Mutational analysis of a nanobody modelled against a bacterial nuclear transport factor 2 family protein

The target is a bacterial protein of the nuclear transport factor 2 family, and the sequence may represent one domain of it. The site spans a helix, several strands and adjoining loops, mixing hydrophobic and polar side chains.

Target sequence: MNDNEMSNLITSYIEAYNDFDVEGMLRLLHEKVVFRNISNGVVDTETKGIEEFRMLAEQSAKLFAQRRQTIKEMTIDGDRAEIEIDYVGTPAIDLPNGLKAGETIRLGGKSIFYVKNGKIIVLEDHS

Starting nanobody (VHH): DVQLVESGGGLVQPGGSLRLSCAASESISSLGIMAWYRQGPGEQRELVAVIINRKLIFYADSVKGRFTISRDNAKNMVYLLMSNLRPEDTAVYYCNRFDGEPWGQGTQVTVSS

Computed backbone of the complex, before any changes:
């Protein structure tokens, strides 16, 4: 893919995430996608394939009342892209009697995308 | 077809502590978001704590500051450390994927003076 196509793919993924559009996210993923969440160099969460990713994405969408990733920088090198992001989220716990999640969460981080055949095939969220 | 086995419950006095354990039949790193729930007598099951990863953990207001959820991916375990227990914490406690099925048998926690 050229750099404009890579940028559009990544921006579309982030927009779908911010819109709670899980199916929009899934349409941009390779069927054999691997997702990793990496905290301090340790893999905390990993999904293999589209169906495991769907499960995690649906769980995450139900857990948050508000969420937003903002791209601060993007670096593209061939089929690899790296973004610096700011994350803001407000958890929602779907429980009776108004149990509420904690405060608004703010995180900085990095996401690395690998693309194959116009689809995201590896996604790593580093924090 | 994930199987989850809870343990570590028991009878304790108010102010006491217990550590609940949850053993998973599959790697918990691939199960995504893990949670503890509880169901008191005659009540619906309620979410108690959620752990996405080491940095993203949420608690119900009724247990904040008293309960700590953790996970050990290498041992394939999820834990709930409960301290300063109150009679209203009496329930069967279950672990599961967040908003998932099936449910295990749970582990009974009884806090009684």
């Amino acid at each position: 893919m050229n750099d404009n196509e890579m940028s559009n793919l990544i921006t579309s993924y982030i927009e779908a995430y911010n819109d709670f559009d899980v199916e929009g996210m899934l349409r941009l993923l390779h069927e054999k996608v691997v997702f990793r969440n990496i905290s301090n160099g340790v893999v905390d969460t990993e999904t293999k394939g589209i169906e495991e990713f769907r499960m995690l994405a649906e769980q995450s969408a139900k857990l948050f009342a508000q969420r937003r990733q903002t791209i601060k920088e993007m670096t593209i090198d061939g089929d690899r892209a790296e973004i610096e992001i700011d994350y803001v989220g407000t958890p929602a716990i779907d429980l009776p009697n108004g149990l509420k999640a904690g405060e608004t969460i703010r995180l900085g981080g990095k996401s690395i995308f690998y693309v194959k055949n116009g689809k995201i095939i590896v996604l790593e969220d580093h924090s | 077809d994930v199987q989850l086995v809870e343990s570590g419950g028991g009878l304790v006095q108010p102010g006491g502590s217990l550590r609940l354990s949850c053993a998973a039949s599959e790697s918990i790193s691939s199960l995504g978001i893990m949670a503890w729930y509880r169901q008191g007598p005659g009540e619906q099951r309620e979410l108690v704590a959620v752990i996405i990863n080491r940095k993203l953990i949420f608690y119900a207001d009724s247990v904040k500051g008293r309960f700590t959820i953790s996970r050990d991916n290498a041992k394939n375990m999820v834990y709930l450390l409960m301290s300063n227990l109150r009679p209203e914490d009496t329930a069967v406690y279950y672990c599961n994927r967040f908003d998932g099925e099936p449910w295990g048998q749970g582990t009974q926690v009884t806090v009684s003076s």

Numbering is sequential along each chain and follows no antibody scheme. Mutations and residues belong to the binder unless marked as the target's. All structures and binding outcomes are computational estimates, and none has been measured. Each round mutates the reference, the best design so far, and is compared with it.

1. G32T/I33Y/L56W scores far below the starting design. Originally, I33 in CDR1 rests against target helix residues L56, Q59 and S60, G32 grazes that helix, and binder L56 in CDR2 meets target I105 and L107. The variant has no reliable pose, possibly because the larger side chains crowd these surfaces.

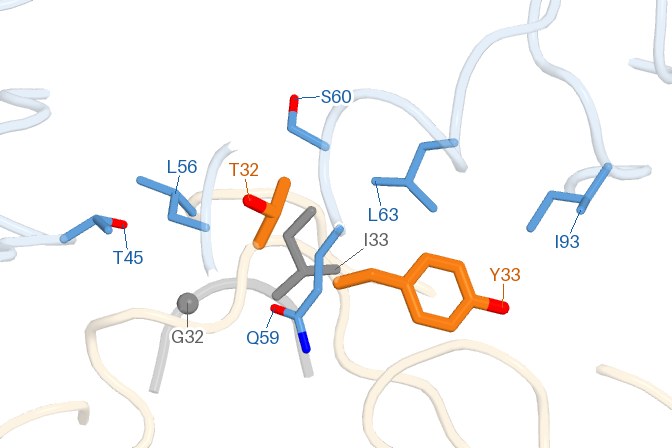
I33Y and G32T near target L56, Q59 and S60, with old side chains gray, new ones orange and target residues blue. In every panel, a dashed line is a polar contact in that particular model; only those that persist from model to model count as bonds in the text.

2. S29N/L56V/F58Y is strongly disfavored by the calculation. In the reference, S29 in CDR1 pairs backbones with target E46, and F58 in CDR2 contacts target L63, F64, P91 and I105. Shortening binder L56 and adding a hydroxyl at 58 may suit this nonpolar patch poorly, but the variant cannot be placed with confidence.

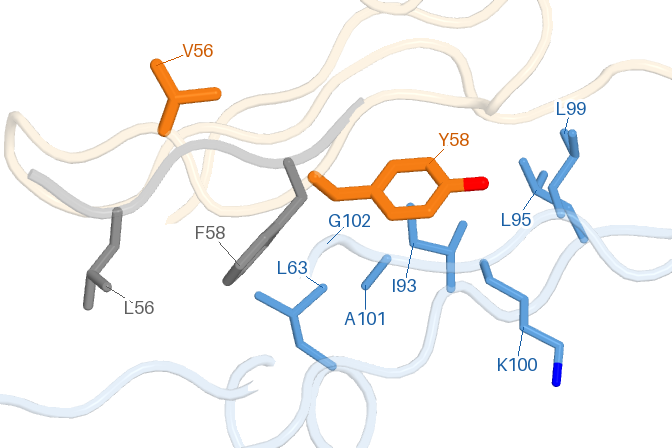
F58Y and L56V laid onto the reference pose, near target L63, I93 and L95.

3. I52V/L56I/F58L scores far above the reference and replaces it. Within CDR2, I56 keeps target I105 and L107 and adds Y87, while V52 only skims the target and L58 packs against target P91 alone. Elsewhere, I33 gains target L63 and K55 gains target L107, although N53 loses its packing and R54 its salt bridge with target D44. Compact aliphatic side chains may let the loops seat better, but no single mutation can be credited.

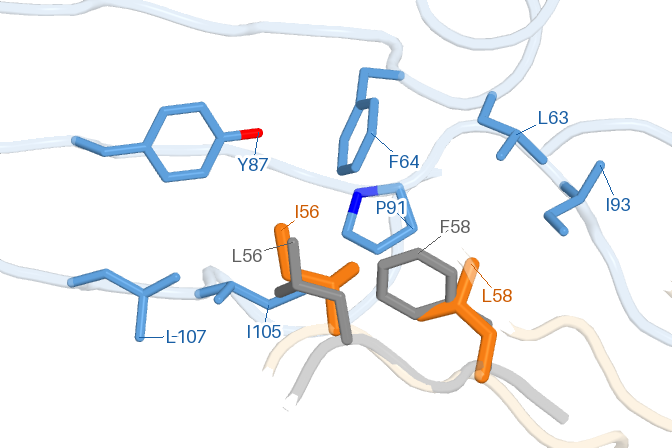
F58L and L56I among target Y87, P91, I105 and L107.

4. I33R/R54I is predicted to be very harmful, and no dependable complex emerges. I33 had packed against the target helix, including L56 and L63, where a charge is probably costly to bury. R54 in CDR2 had lain against target S39 and D44, polar neighbors that seem ill matched to isoleucine.

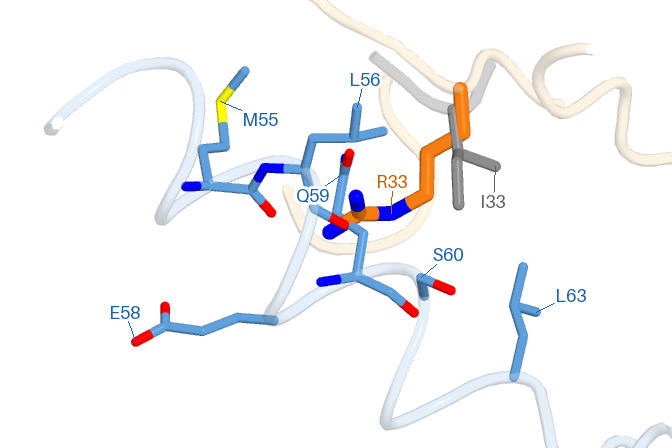
I33R laid onto the reference pose, beside target L56, Q59 and L63.

5. G32K/D99W scores far below the reference. Tryptophan cannot form the salt bridge between D99 in CDR3 and target K62, and lysine adds a long, charged side chain where G32 brushes target M55, L56 and Q59. Either could explain why the binder's placement becomes uncertain.

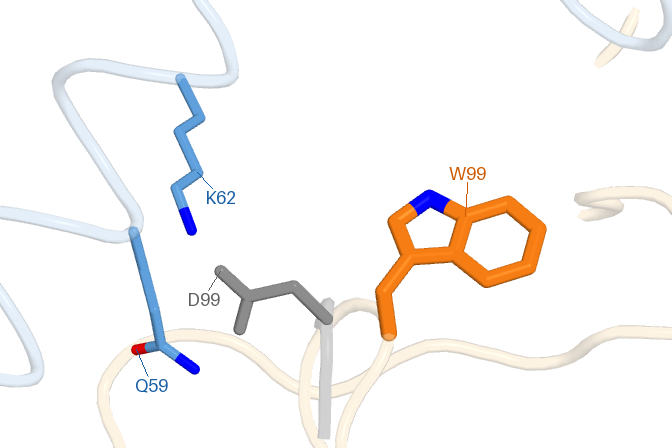
D99W overlaid on the reference pose, with target Q59 and K62.

6. F98Y/D99N is disfavored. In CDR3, Y98 retains the backbone hydrogen bond to target Q59 and packing with target L63, but loses packing with target Q59, K62 and I93. Neutral N99 gives up the salt bridge to target K62. N53 and R54 recover their earlier interactions with target D44, apparently without offsetting these losses.

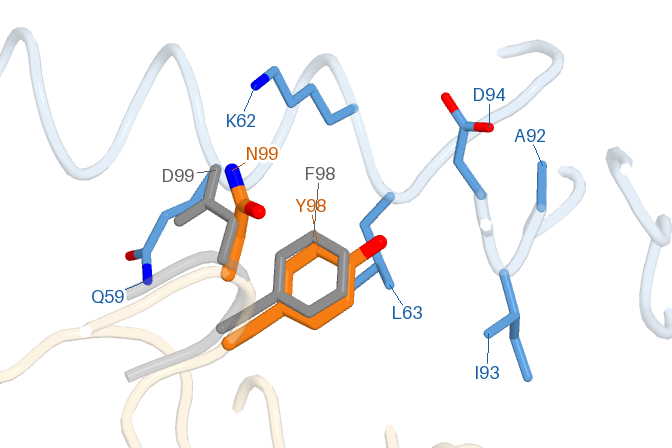
F98Y and D99N beside target Q59, K62, L63 and I93.

7. N53T/K55R/D99E scores below the reference. In CDR2, T53 only grazes target N37, against which N53 had packed. R55 keeps target L107 and reaches S127, but loses target S39 and the hydrogen bond to target N40. I33 also loses its backbone bond to target Q59, while framework D61 and N73 gain contacts. Since E99 preserves the salt bridge, the CDR2 mutations seem the likelier cause.

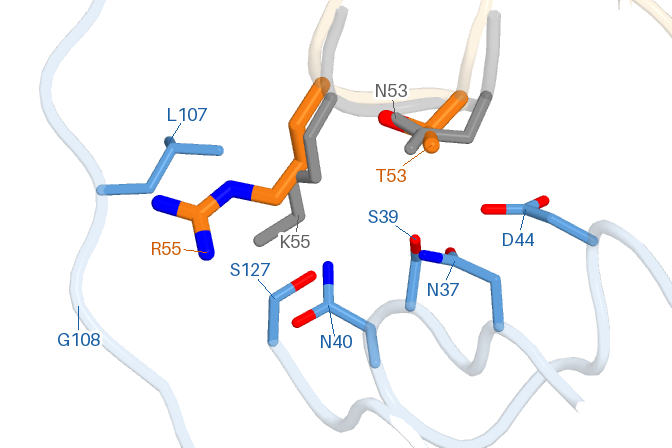
K55R and N53T near target N37, S39, N40 and S127.

8. I33M/K55T is heavily disfavored. M33 keeps most of the isoleucine's helix contacts but loses target L63. The shorter T55 retains target L107 while losing S39 and N40. That loss recurs from round 7, suggesting that lysine's reach and terminal amine suit this polar spot.

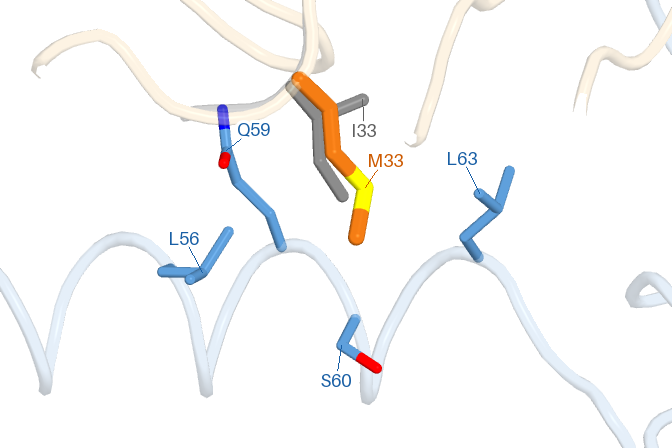
I33M against target L56, Q59, S60 and L63.

9. G32V/I33R/K55W scores far below the reference and yields no credible pose. The CDR1 mutations bring bulk and charge to the target helix around L56, while tryptophan replaces the lysine that bonds to target N40. Both loops may therefore be disturbed at once.

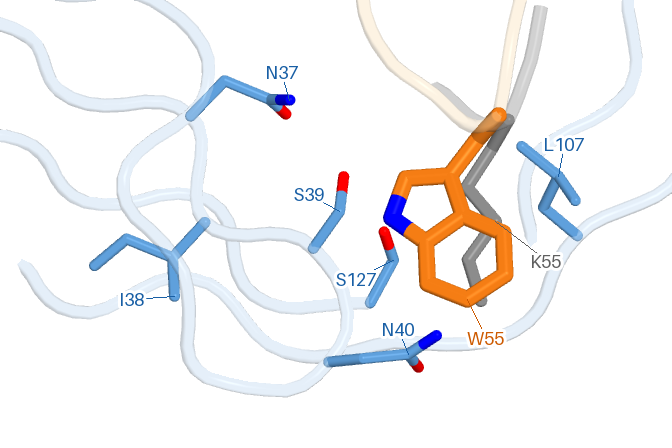
K55W laid onto the reference pose, near target S39, N40 and L107.

10. S29K/R54Y/F98I is predicted to be very harmful. S29 had only light contact with target T45 and E46, whereas R54 lay against target S39 and D44, and F98 covered target Q59, K62, L63 and I93. Losing the flexible arginine or the broad phenyl ring may matter, though the new pose is too uncertain to tell.

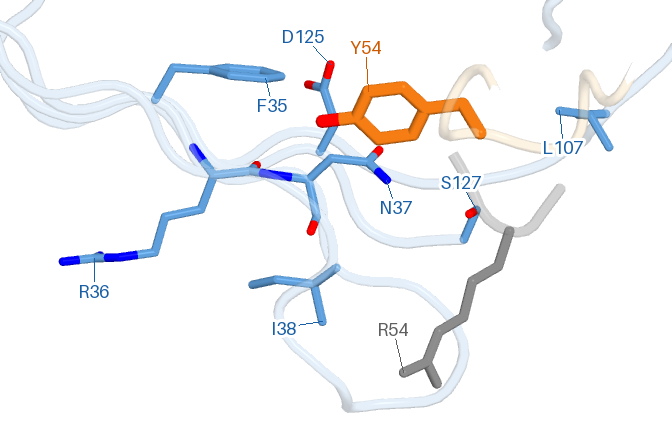
R54Y overlaid on the reference pose, near target N37, L107 and D125.

11. I33N/I56L is strongly disfavored, leaving no trustworthy pose. Asparagine puts a polar amide where I33 meets target L56 and L63, probably sacrificing hydrophobic packing. Position 56 reverts to leucine, which lacked the contact with target Y87 in the starting design.

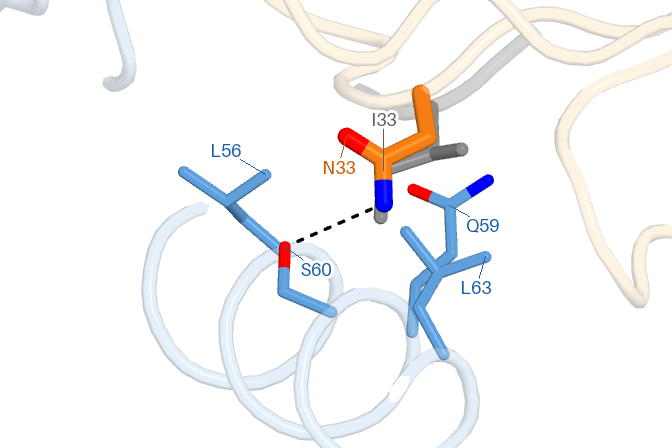
I33N beside target L56, Q59, S60 and L63.

12. I56L/I57P scores far below the reference, and its binding mode is unresolved. I56 had packed against target Y87, I105 and L107, while I57 had no persistent target contact. Proline restricts the backbone and removes its amide hydrogen, so it may distort CDR2, but its effect cannot be separated from the reversion.

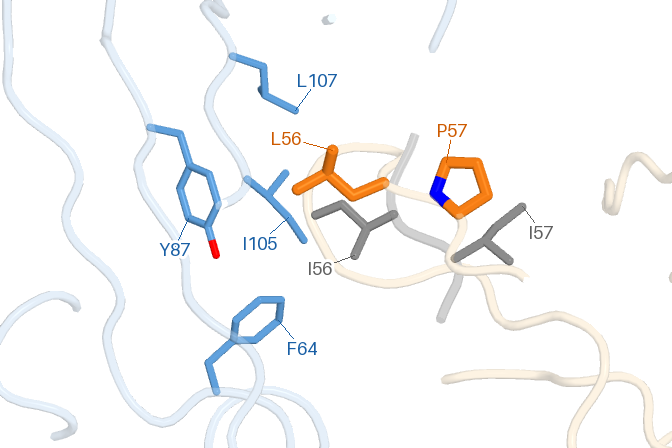
I56L and I57P near target F64, Y87, I105 and L107.

13. N53L/Y59E is favored by the calculation and becomes the reference. Whereas N53 packed only against target N37, L53 also reaches target F35, T45 and L56, plausibly filling a largely nonpolar space between strands and helix. Position 59 merely brushes target L95 before and after. V52 now packs against target L63, R54 trades target D44 for a backbone bond to N37 and packing with I85, and K55 leaves target L107. The contacts point to L53, although it is not tested alone.

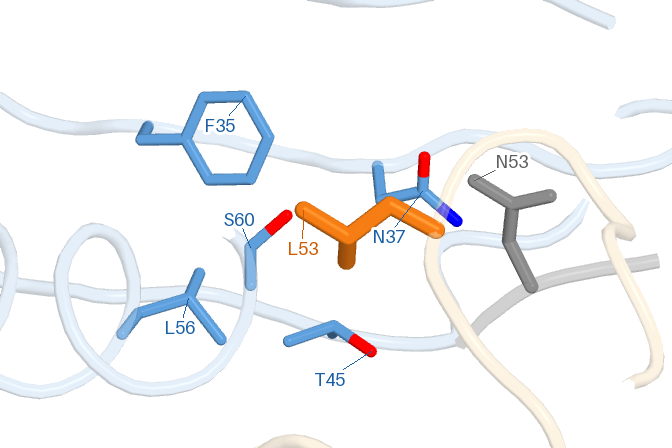
N53L, with the old binder laid onto the new pose, among target F35, N37, T45 and L56.

14. G32T/I33N/F98E scores far below the new reference. I33 and F98 had both packed against target Q59 and L63, with G32 just touching target T45 and L56. Making this face polar and charged probably undermines its packing on the helix, and no reliable pose remains.

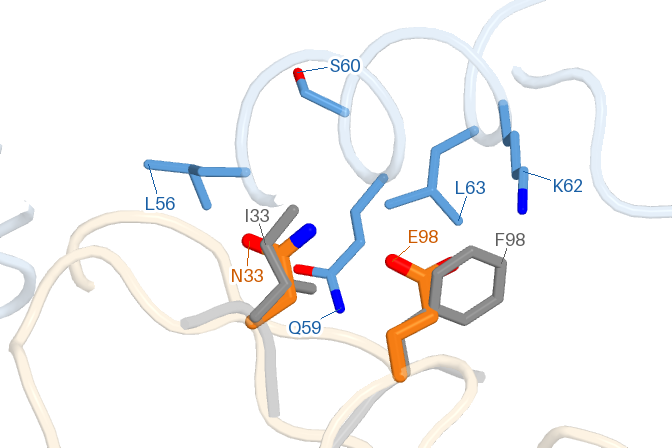
F98E and I33N laid onto the reference pose, beside target Q59, K62 and L63.

15. I33Y/R54Q is predicted to be very harmful. In the reference, R54 now forms a salt bridge with target D125 and hydrogen bonds to target S111 and the backbones of target K110 and H126. Shorter, neutral glutamine is unlikely to sustain this network, and tyrosine may crowd the helix at position 33. The variant cannot be confidently positioned.

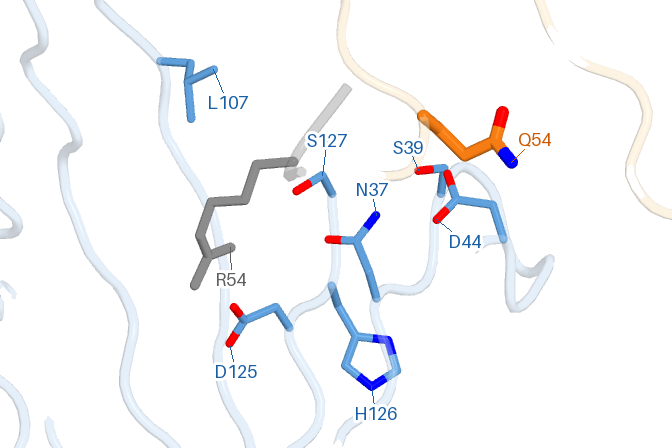
R54Q overlaid on the reference pose, near target N37, D125 and H126.

16. G32W/I56L is strongly disfavored and gives no well-defined complex. Tryptophan may not fit where glycine lies near target T45 and L56. Leucine also changes the branching of I56, which now contacts target F64, Y87, I105 and L107.

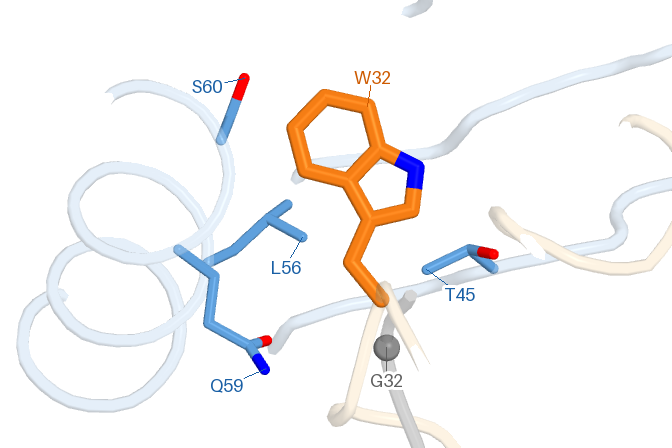
G32W near target T45, L56, Q59 and S60.

17. G32D/L58V scores far below the reference. Aspartate introduces a charge near target L56, and valine may be too short to preserve the packing of L58 with target L63 and P91. Without a dependable pose, both explanations remain tentative.

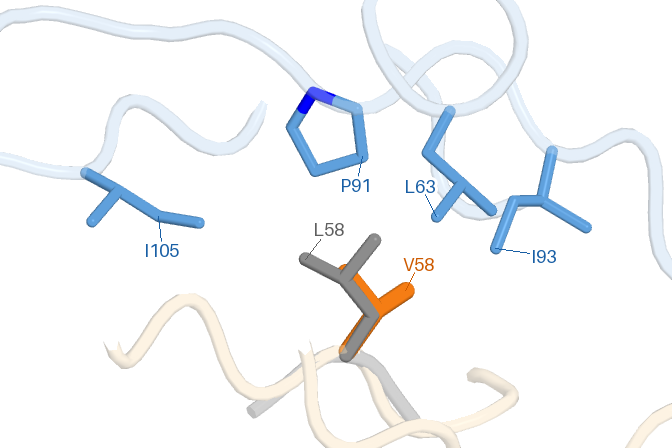
L58V laid onto the reference pose, near target L63 and P91.

18. S29D/S30N/L58V is heavily disfavored, and the binder's position is again uncertain. S29 had paired backbones with target E46, which S30 lightly touched. Aspartate could repel that glutamate, while the recurrence of L58V casts suspicion on the shorter side chain without isolating it.

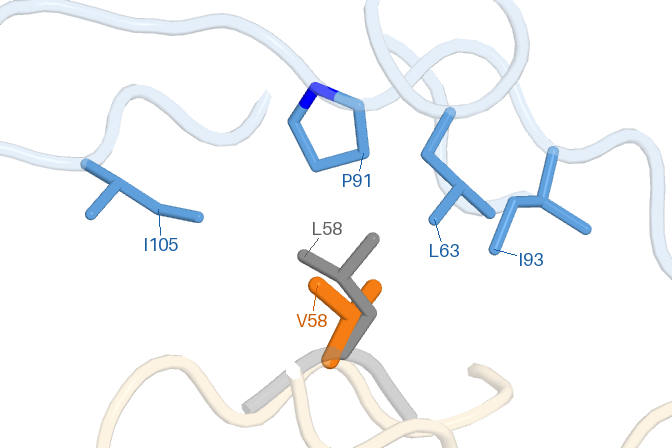
L58V overlaid on the reference pose, with target L63, P91, I93 and I105.

The best design overall comes from round 13 and carries I52V/N53L/L56I/F58L/Y59E. It scores far above the starting nanobody, and its interface is predicted with confidence.

Final sequence: DVQLVESGGGLVQPGGSLRLSCAASESISSLGIMAWYRQGPGEQRELVAVIVLRKIILEADSVKGRFTISRDNAKNMVYLLMSNLRPEDTAVYYCNRFDGEPWGQGTQVTVSS

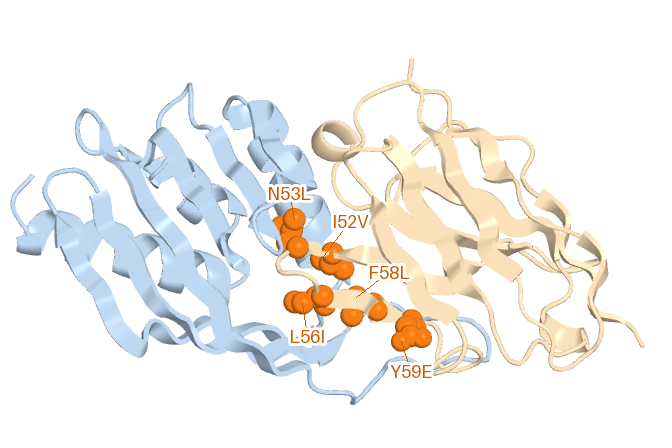
The final complex, with the target pale blue, the binder pale orange and side chains that differ from the start as orange spheres.

Against this target, the predictions favor an aliphatic CDR2: L53 between the target's strands and helix, I56 against target F64, Y87, I105 and L107, and V52 and L58 beside target L63. Long, basic side chains appear to suit the neighboring polar sites, with R54 pairing with target D125 and K55 bonding to target N40. On the target helix, the preferred arrangement is hydrophobic I33, aromatic F98 and an acid at 99 facing target K62. The S29 backbone and framework residues, including K64 against target E103, add further contacts.

Because mutations always come in combination, advice on single positions is an inference. The calculation disfavors designs that add a side chain at G32, replace I33 with polar or bulkier residues, shorten L58 or return I56 to leucine. It likewise disfavors those that replace R54, K55 or F98, or remove the charge at 99.